User: The target is a lyase from Alphaproteobacteria, possibly just one domain of it, and the binder is an 86-residue minibinder.

Target: MEEFYEPSSEFLCKVVRGEIPLSGSEFAQQNLQLLIAHMSDSDTSNRDWATLLLAGQDIDTAEVREALLAATRDEDACVRAEALLGLAERDPILALPLVESELERHEVGYGTFQAAHAIASPTLLNGLRRWCGRGGAPWIDDEINDAIAA

Starting binder: PSEEEVEERVEEYYEIFRQIVFIAVQKQYIKDLIKGKKLDKSFEEIYKEKLEEAKDYVDKYINYYKENPDDESKIEDYLKQLNTHR

A model of the two together, with the target as the first chain:
């Protein structure tokens, strides 16, 4: 439970708690770079949390976009999903072909359905219909259905 | 497997299910906080609601396992897929 509640990195735990600035100073820039470095960590939980935290920031620089793009190629479906959601919120045109490809994979994370919902393109309908009724929980099935309706 | 072994295994499966839901709720809770969304429910309230909402889903596979204790594939596949969707 403790390893699933918090990432194994103490730095990431502090970011989750909102204790570390990520913009507005040289210190914050160093923290942002350290956050991005965690997206290449060997521990999947650290990569997943780092990607989630970066994607959620109101920061849209080339450095951030490149980090999110690299994470869309991660071996873990949850990491890819968080990256795709972050890209979809920043640039849905860029994200569209990536989400389309992702929906054809064998393993797809919840964040990918959220990204599809945010993009709201009819191009994604066939991919979303593959997952219809297969979310395994009501809120996941609801998200898939909402993305289809969008 | 004996009746006791099946019941012990069932509790292990429920614990795995609860852990997956916990992480899923935690991730969404943090996403909502980062975006500045107003949350009128505590983390624990949301978690308990999600557990109850998904009860019928997990119970379907647990009940199948109880009736077919030599076949763990369906409950294991369900939990693997749910874990991937977190």
């Amino acid at each position: 439970m403790e390893e699933f509640y918090e990432p194994s990195s103490e730095f990431l735990c502090k970011v989750v708690r909102g204790e570390i600035p990520l913009s507005g100073s040289e210190f914050a820039q160093q923290n942002l770079q350290l956050l991005i470095a965690h997206m290449s960590d060997s521990d999947t939980s650290n990569r997943d949390w780092a990607t989630l935290l970066l994607a959620g920031q109101d920061i849209d620089t080339a450095e951030v976009r490149e980090a999110l793009l690299a994470a869309t190629r991660d071996e873990d479906a949850c990491v890819r999903a968080e990256a795709l959601l972050g890209l979809a919120e920043r640039d849905p045109i860029l994200a569209l072909p990536l989400v389309e490809s992702e929906l054809e994979r064998h393993e797809v994370g919840y964040g990918t359905f959220q990204a599809a919902h945010a993009i709201a393109s009819p191009t994604l309908l066939n991919g979303l219909r593959r997952w219809c009724g297969r979310g395994g929980a009501p809120w996941i099935d609801d998200e898939i259905n909402d993305a289809i309706a969008a | 497997p004996s009746e006791e072994e099946v019941e012990e295994r069932v509790e292990e499966y429920y614990e795995i299910f609860r852990q997956i839901v916990f992480i899923a709720v935690q991730k969404q809770y943090i996403k909502d906080l980062i975006k500045g969304k107003k949350l009128d429910k505590s983390f624990e309230e949301i978690y308990k609601e999600k557990l109850e909402e998904a009860k019928d889903y997990v119970d379907k596979y647990i009940n199948y396992y109880k009736e077919n204790p030599d076949d763990e594939s369906k409950i294991e596949d369900y939990l693997k897929q749910l874990n991937t969707h977190r």

What is the site like?

Expert: One part combines helical residues, including Trp49 and Leu52, with acidic Asp48 and Glu82 and the nearby N-terminal loop. Another centers on the loop from Arg134 to Ala137 and the adjoining Pro138 and Trp139. The binder meets them with three helices. All structures and outcomes here are predictions, with no measured affinities behind them.

User: The starting design is our reference, and each design is compared with the best so far. What about Glu53Val in binder helix 2, where glutamate only grazes the target's Pro138 and Trp139?

Expert: The swap is predicted to be harmless. Valine rests against both rings, but the added nonpolar contact brings no clear gain, so the reference stays.

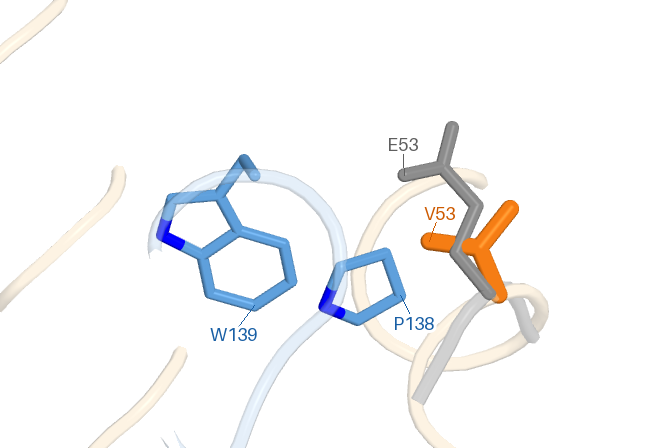
Glu53Val beside Pro138 and Trp139, with the old side chain gray, the new one orange and target residues blue. Each close-up shows one of several predicted models, with close polar atoms joined by dashes; only those that persist from model to model count as bonds in the text.

User: Phe22 in helix 1 lies against the target's Met1 and Tyr5. How does Phe22Arg fare?

Expert: Predicted binding is about the same, and the swap is not kept. Arginine hydrogen bonds to the backbone of target Glu3, perhaps offsetting the lost packing.

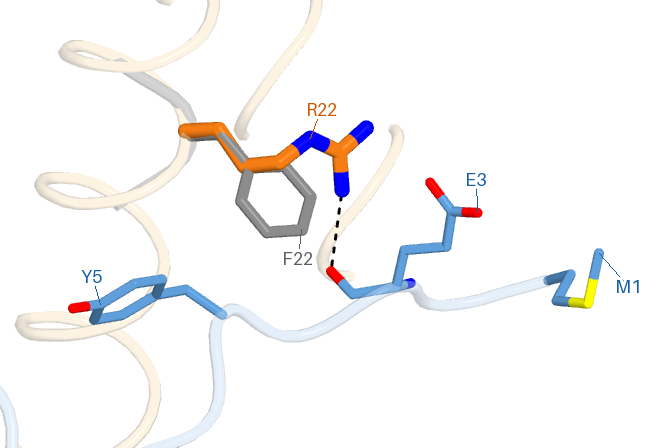
Phe22Arg with target Met1, Glu3 and Tyr5.

User: Lys27, also in helix 1, forms salt bridges with target Asp48 and Glu82 and packs against Trp49 and Leu52. And Lys27Arg?

Expert: This too is predicted to be harmless, leaving the reference unchanged. Arginine preserves the salt bridges, so either positive side chain seems to suit this acidic patch.

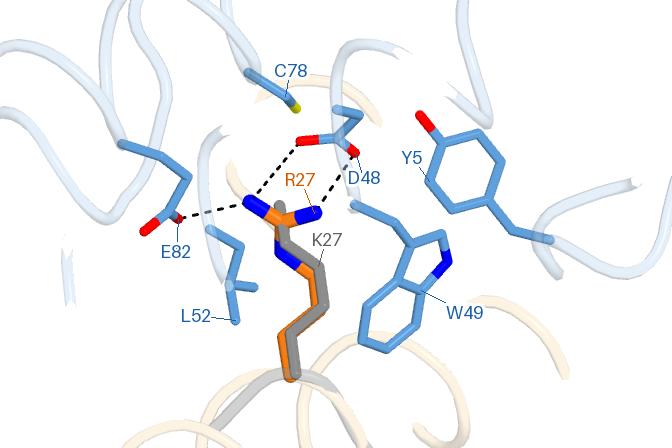
Lys27Arg with target Asp48, Trp49, Leu52 and Glu82.

User: Tyr57 in helix 2 covers target Gly136, Ala137 and Pro138 and hydrogen bonds to Asp141. What does Tyr57Arg do?

Expert: It is expected to bind about as well, so tyrosine stays. Arginine covers the same stretch and forms a salt bridge with Asp141, apparently doing an equivalent job.

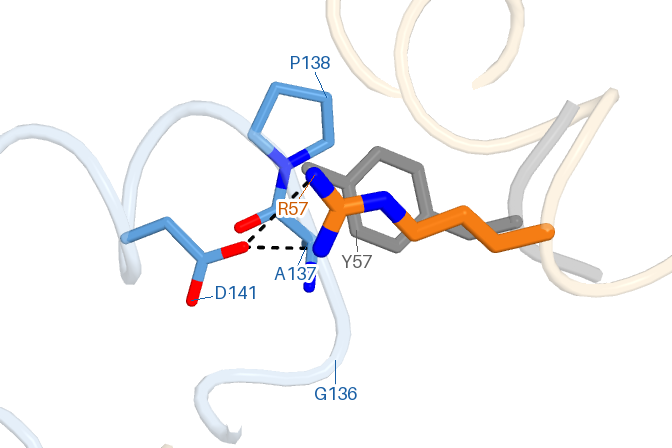
Tyr57Arg with target Gly136, Ala137, Pro138 and Asp141.

User: Consider Lys27Glu, Lys31Ala, Glu53Met and Arg86Gln together. Besides the contacts of Lys27 and Glu53, binder Lys31 engages target Leu52, Glu82 and Gln114, and the terminal Arg86 touches Cys78.

Expert: The set is predicted to destabilize the complex greatly and is discarded. No reliable binding arrangement emerges. Removing the lysines and placing a negative charge near target Asp48 and Glu82 is a plausible cause, though no swap is isolated.

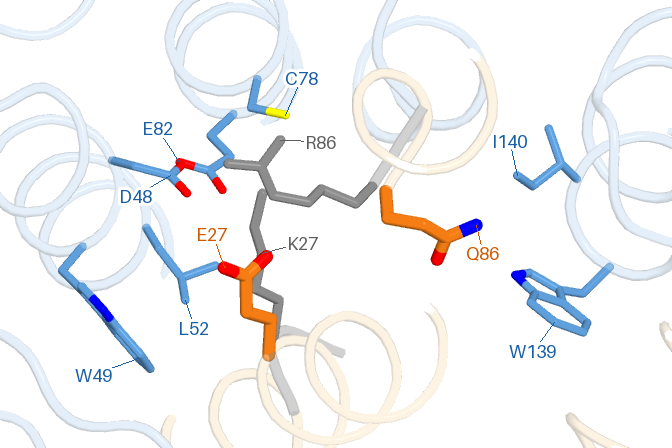
Lys27Glu and Arg86Gln with target Asp48, Trp49, Cys78 and Glu82.

User: Leu82 in binder helix 3 sits on target Gly136. What about Leu82Tyr?

Expert: This design is expected to be a weaker binder, so leucine remains. Tyrosine also reaches target Ala137, Trp139 and Ile140. Those extra contacts don't explain the decline, though the larger ring may fit awkwardly.

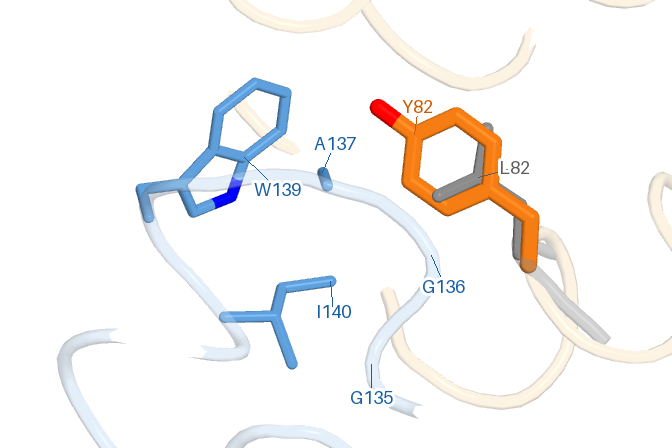
Leu82Tyr with target Gly136, Ala137, Trp139 and Ile140.

User: His85 in helix 3 hydrogen bonds to the backbones of target Val108 and Tyr110 and packs against Phe113, Trp131, Gly135 and Ile140. How about His85Gln?

Expert: It is predicted to stabilize the complex and becomes the reference. Glutamine keeps the Tyr110 backbone bond and Ile140 contact, and bonds to the backbones of Arg134 and Gly136. Its flexible amide probably suits this loop's exposed polar groups.

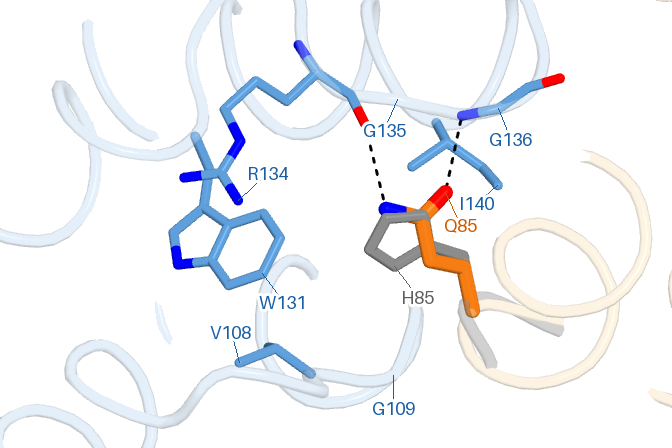
His85Gln with target Val108, Trp131, Arg134, Gly136 and Ile140.

User: Now Gln26Val, Ile34Gly, Tyr57Val and Tyr78Ser. In helix 1, Gln26 touches target Trp49, and Ile34 touches Leu53 and Gly56. Tyr57 covers the loop, and Tyr78 in helix 3 packs and hydrogen bonds at target Gly136.

Expert: Together they are predicted to be very harmful and are dropped. Val26 still meets Trp49, but Gly34 and Ser78 lose steady contact and Val57 hardly reaches the target. Shrinking side chains on both parts of the site likely removes too much support.

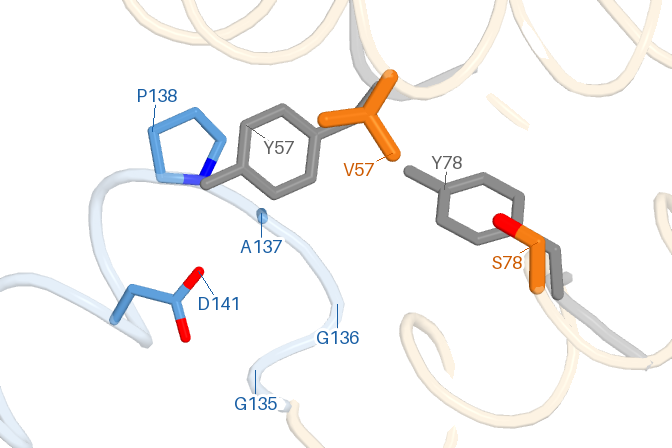
Tyr57Val and Tyr78Ser with target Gly136, Ala137, Pro138 and Asp141.

User: What about Gln26Ser alone, at that contact with target Trp49?

Expert: The result is expected to be a stronger binder and is the new reference. Serine touches Trp49 and Tyr5 and hydrogen bonds to the Tyr5 backbone, while binder Tyr29 and Ile30 gain contact with target Phe4. A small side chain may let the N-terminal loop settle closer.

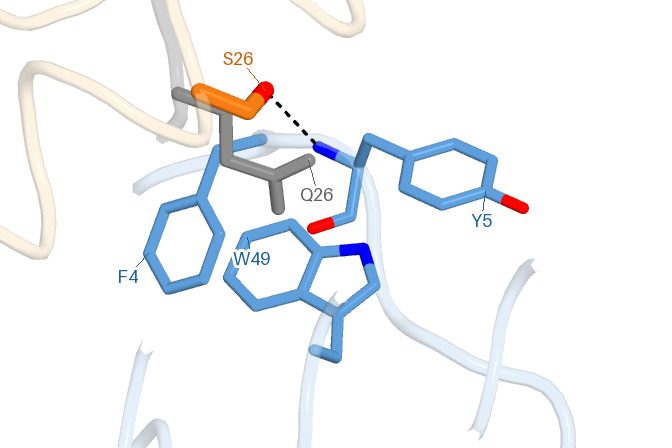
Gln26Ser with target Phe4, Tyr5 and Trp49.

User: Take Ser26Gln, Ile30Thr, Lys80Tyr and Gln85Phe. Ser26 and Gln85 make the bonds just described, Ile30 touches target Phe4, Val16 and Trp49, and Lys80 in helix 3 brushes Glu107.

Expert: A much weaker binder is expected, so the reference holds. Gln26 retains the Tyr5 bond, Thr30 keeps only Trp49, and Tyr80 bonds to Glu107. Phe85 packs widely but lacks the bonds to Arg134 and Gly136. Losing both earlier helpful swaps may matter, but the blame cannot be divided.

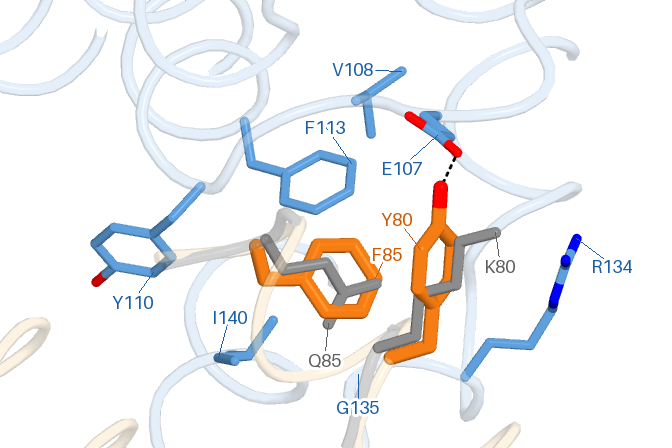
Gln85Phe and Lys80Tyr with target Glu107, Tyr110, Phe113, Arg134 and Ile140.

User: And Lys31Gln, Lys50Ser, Glu53Asp and Tyr57His? Lys31 pairs with target Glu82, Lys50 in helix 2 lies on Trp139, Glu53 skims Pro138 and Trp139, and Tyr57 bonds to Asp141.

Expert: This combination is predicted to be harmful and is not adopted. Ser50 still touches Trp139, and Asp53 just grazes Pro138. Gln31 loses the salt bridge and His57 the Asp141 bond, either of which could contribute.

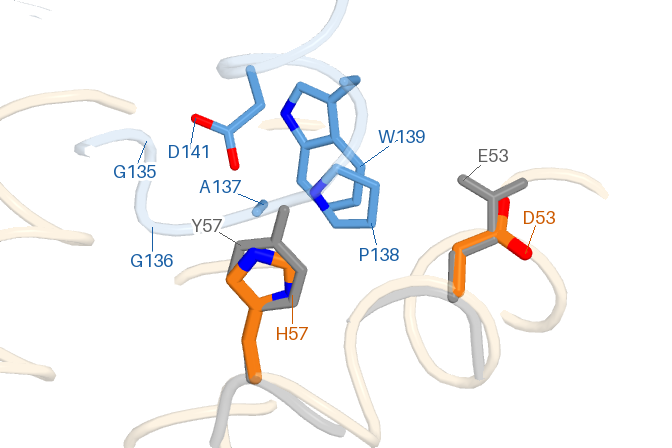
Tyr57His and Glu53Asp with target Gly136, Pro138, Trp139 and Asp141.

User: Ser26 sits against target Tyr5 and Trp49. What happens with Ser26Trp?

Expert: The swap is predicted to destabilize the complex, so serine stays. Tryptophan touches both rings but loses the backbone bond, and binder Tyr29 and Ile30 lose target Phe4. Its bulk probably displaces the loop.

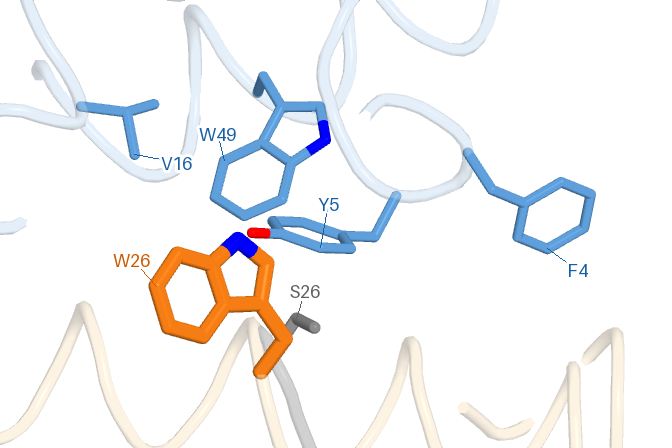
Ser26Trp with target Phe4, Tyr5, Val16 and Trp49.

User: What about Phe22Val, Ile30Thr, Tyr47Lys and Lys80His? Phe22 now covers target Glu3, Phe4 and Tyr5, Ile30 touches Phe4, Val16 and Trp49, Tyr47 in helix 2 has no steady partner, and Lys80 brushes Glu107.

Expert: The group is predicted to be helpful and enters the reference. Val22 touches Glu3, Thr30 meets Trp49 and Leu52, and His80 hydrogen bonds to Glu107. Lys47 and binder Arg18 both form salt bridges with Glu3. Better charge pairing may help, though no swap earns individual credit, and Ile30Thr also appears in an earlier, poorly faring design.

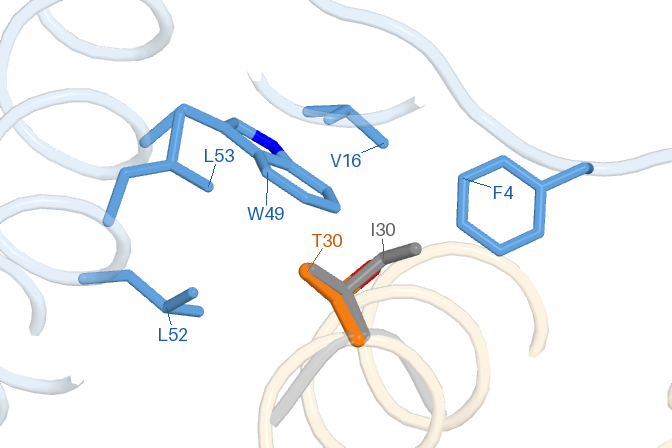
Ile30Thr with target Phe4, Val16, Trp49 and Leu52.

User: Val21 in helix 1 rests on target Trp139. And Val21Ile?

Expert: It is predicted to be harmless but is not kept. Isoleucine touches the same ring, and its extra carbon seems to add little.

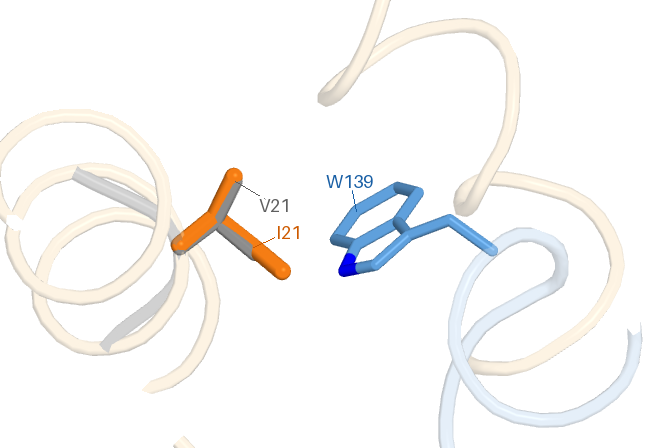
Val21Ile with target Trp139.

User: Phe43 in helix 2 packs against target Glu3 and Phe4. How does Phe43Gln do?

Expert: Expect a weaker binder, so phenylalanine stays. Glutamine merely brushes Tyr5, binder Ser26 and Tyr29 lose target Phe4, and binder Arg18 loses its salt bridge. The ring likely holds the N-terminal loop in place for its neighbors.

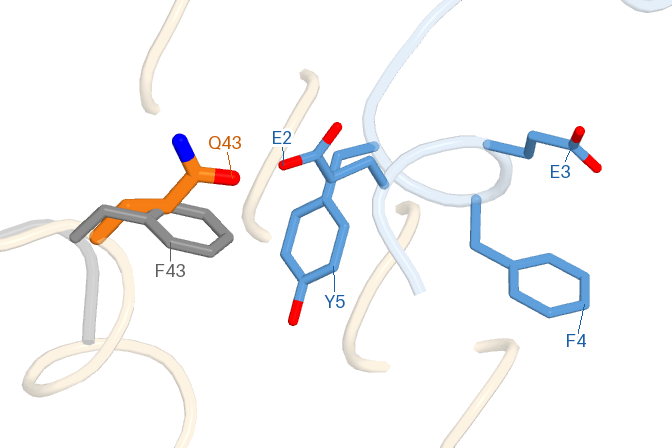
Phe43Gln with target Glu2, Glu3, Phe4 and Tyr5.

User: Back at binder Leu82, which sits on target Gly136, what about Leu82Glu?

Expert: It is predicted to be very harmful and is rejected. Glutamate scarcely reaches Gly136, and a charge in this partly enclosed spot may be costly. With the tyrosine result, this suggests a need for a medium-sized nonpolar side chain.

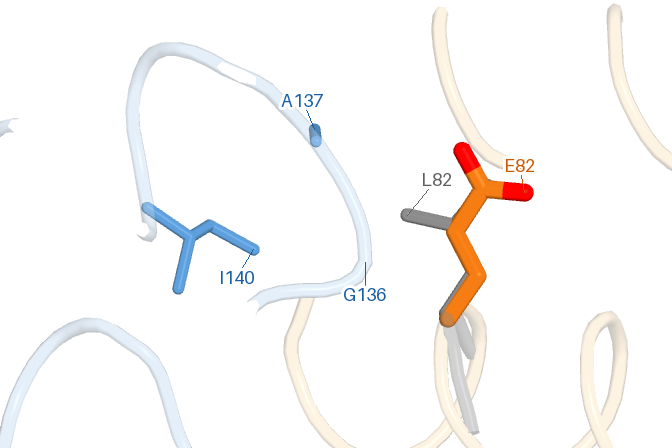
Leu82Glu with target Gly136, Ala137 and Ile140.

User: Glu44 in helix 2 hydrogen bonds to the backbones of target Glu2 and Glu3. What does Glu44Gly do?

Expert: Predicted stability hardly changes, and the reference stands. Glycine makes no steady contact, and binder Arg18 loses its salt bridge, so these interactions appear dispensable.

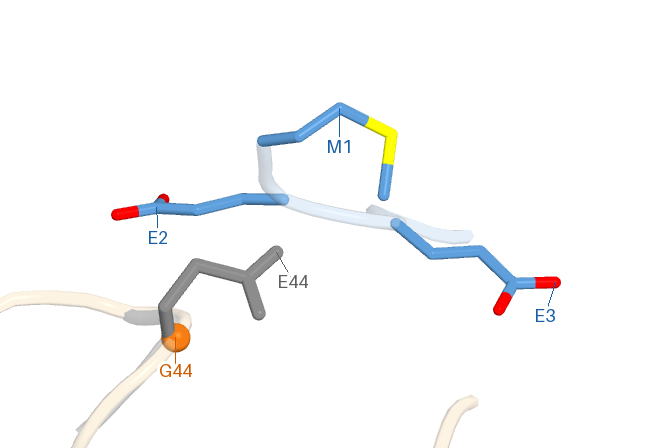
Glu44Gly with target Met1, Glu2 and Glu3.

User: Consider Val21Tyr, Gln28Met, Glu44Lys and Tyr78Trp. Val21 touches target Trp139, Gln28 in helix 1 bonds to Gln114, Glu44 bonds to the N-terminal backbone, and Tyr78 bonds to Gly136.

Expert: These swaps are predicted to destabilize the complex and are left out. Tyr21 and Trp78 keep their partners, while Lys44 has none. Met28 trades its hydrogen bond for packing on Tyr110 and Trp139, and binder Ala54 loses Trp139. Crowding around that ring is one possible cause.

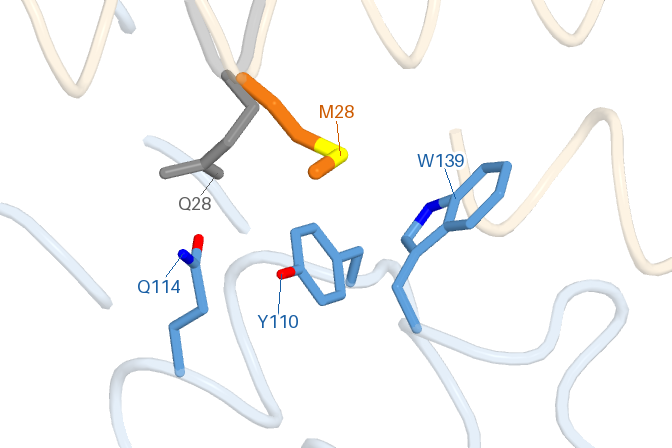
Gln28Met with target Tyr110, Gln114 and Trp139.

User: Which design is best overall?

Expert: The one carrying Phe22Val, Gln26Ser, Ile30Thr, Tyr47Lys, Lys80His and His85Gln. It is expected to be a much stronger binder than the starting design, and its interface is confidently predicted.

Its sequence: PSEEEVEERVEEYYEIFRQIVVIAVSKQYTKDLIKGKKLDKSFEEIKKEKLEEAKDYVDKYINYYKENPDDESKIEDYLHQLNTQR

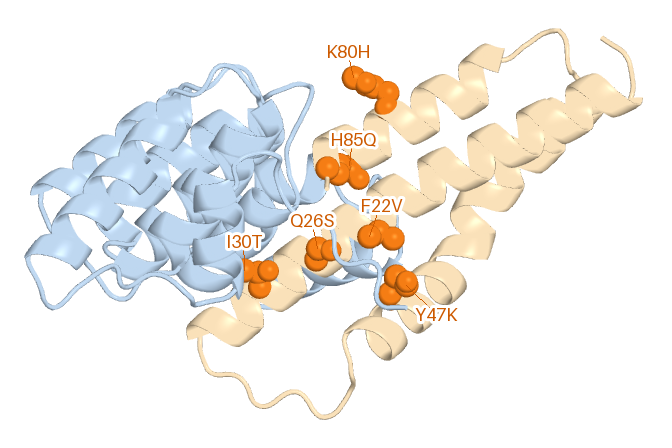
The whole final complex, with the target pale blue, the binder pale orange and side chains that differ from the start as orange spheres.

User: What does this target want from a binder?

Expert: The predictions favor positive side chains at binder positions 27 and 31, facing the target's Asp48 and Glu82 patch, although the case against removing them comes from combined swaps. At the target's N-terminal loop, they favor a small hydrogen-bonding serine at 26 and phenylalanine at 43. Around target Gly136, they favor leucine at 82, glutamine at 85, and a long side chain at 57, tyrosine or arginine, that reaches Asp141. Binder Ile34 and Tyr78 provide packing that is probably worth keeping, while positions 21, 22, 44 and 53 tolerate some change.

They argue against bulk at 26, a polar replacement at 43, a large ring or negative charge at 82, and shrinking several interface residues at once. Fit and well-matched polar partners appear to matter more than simply touching more of the target.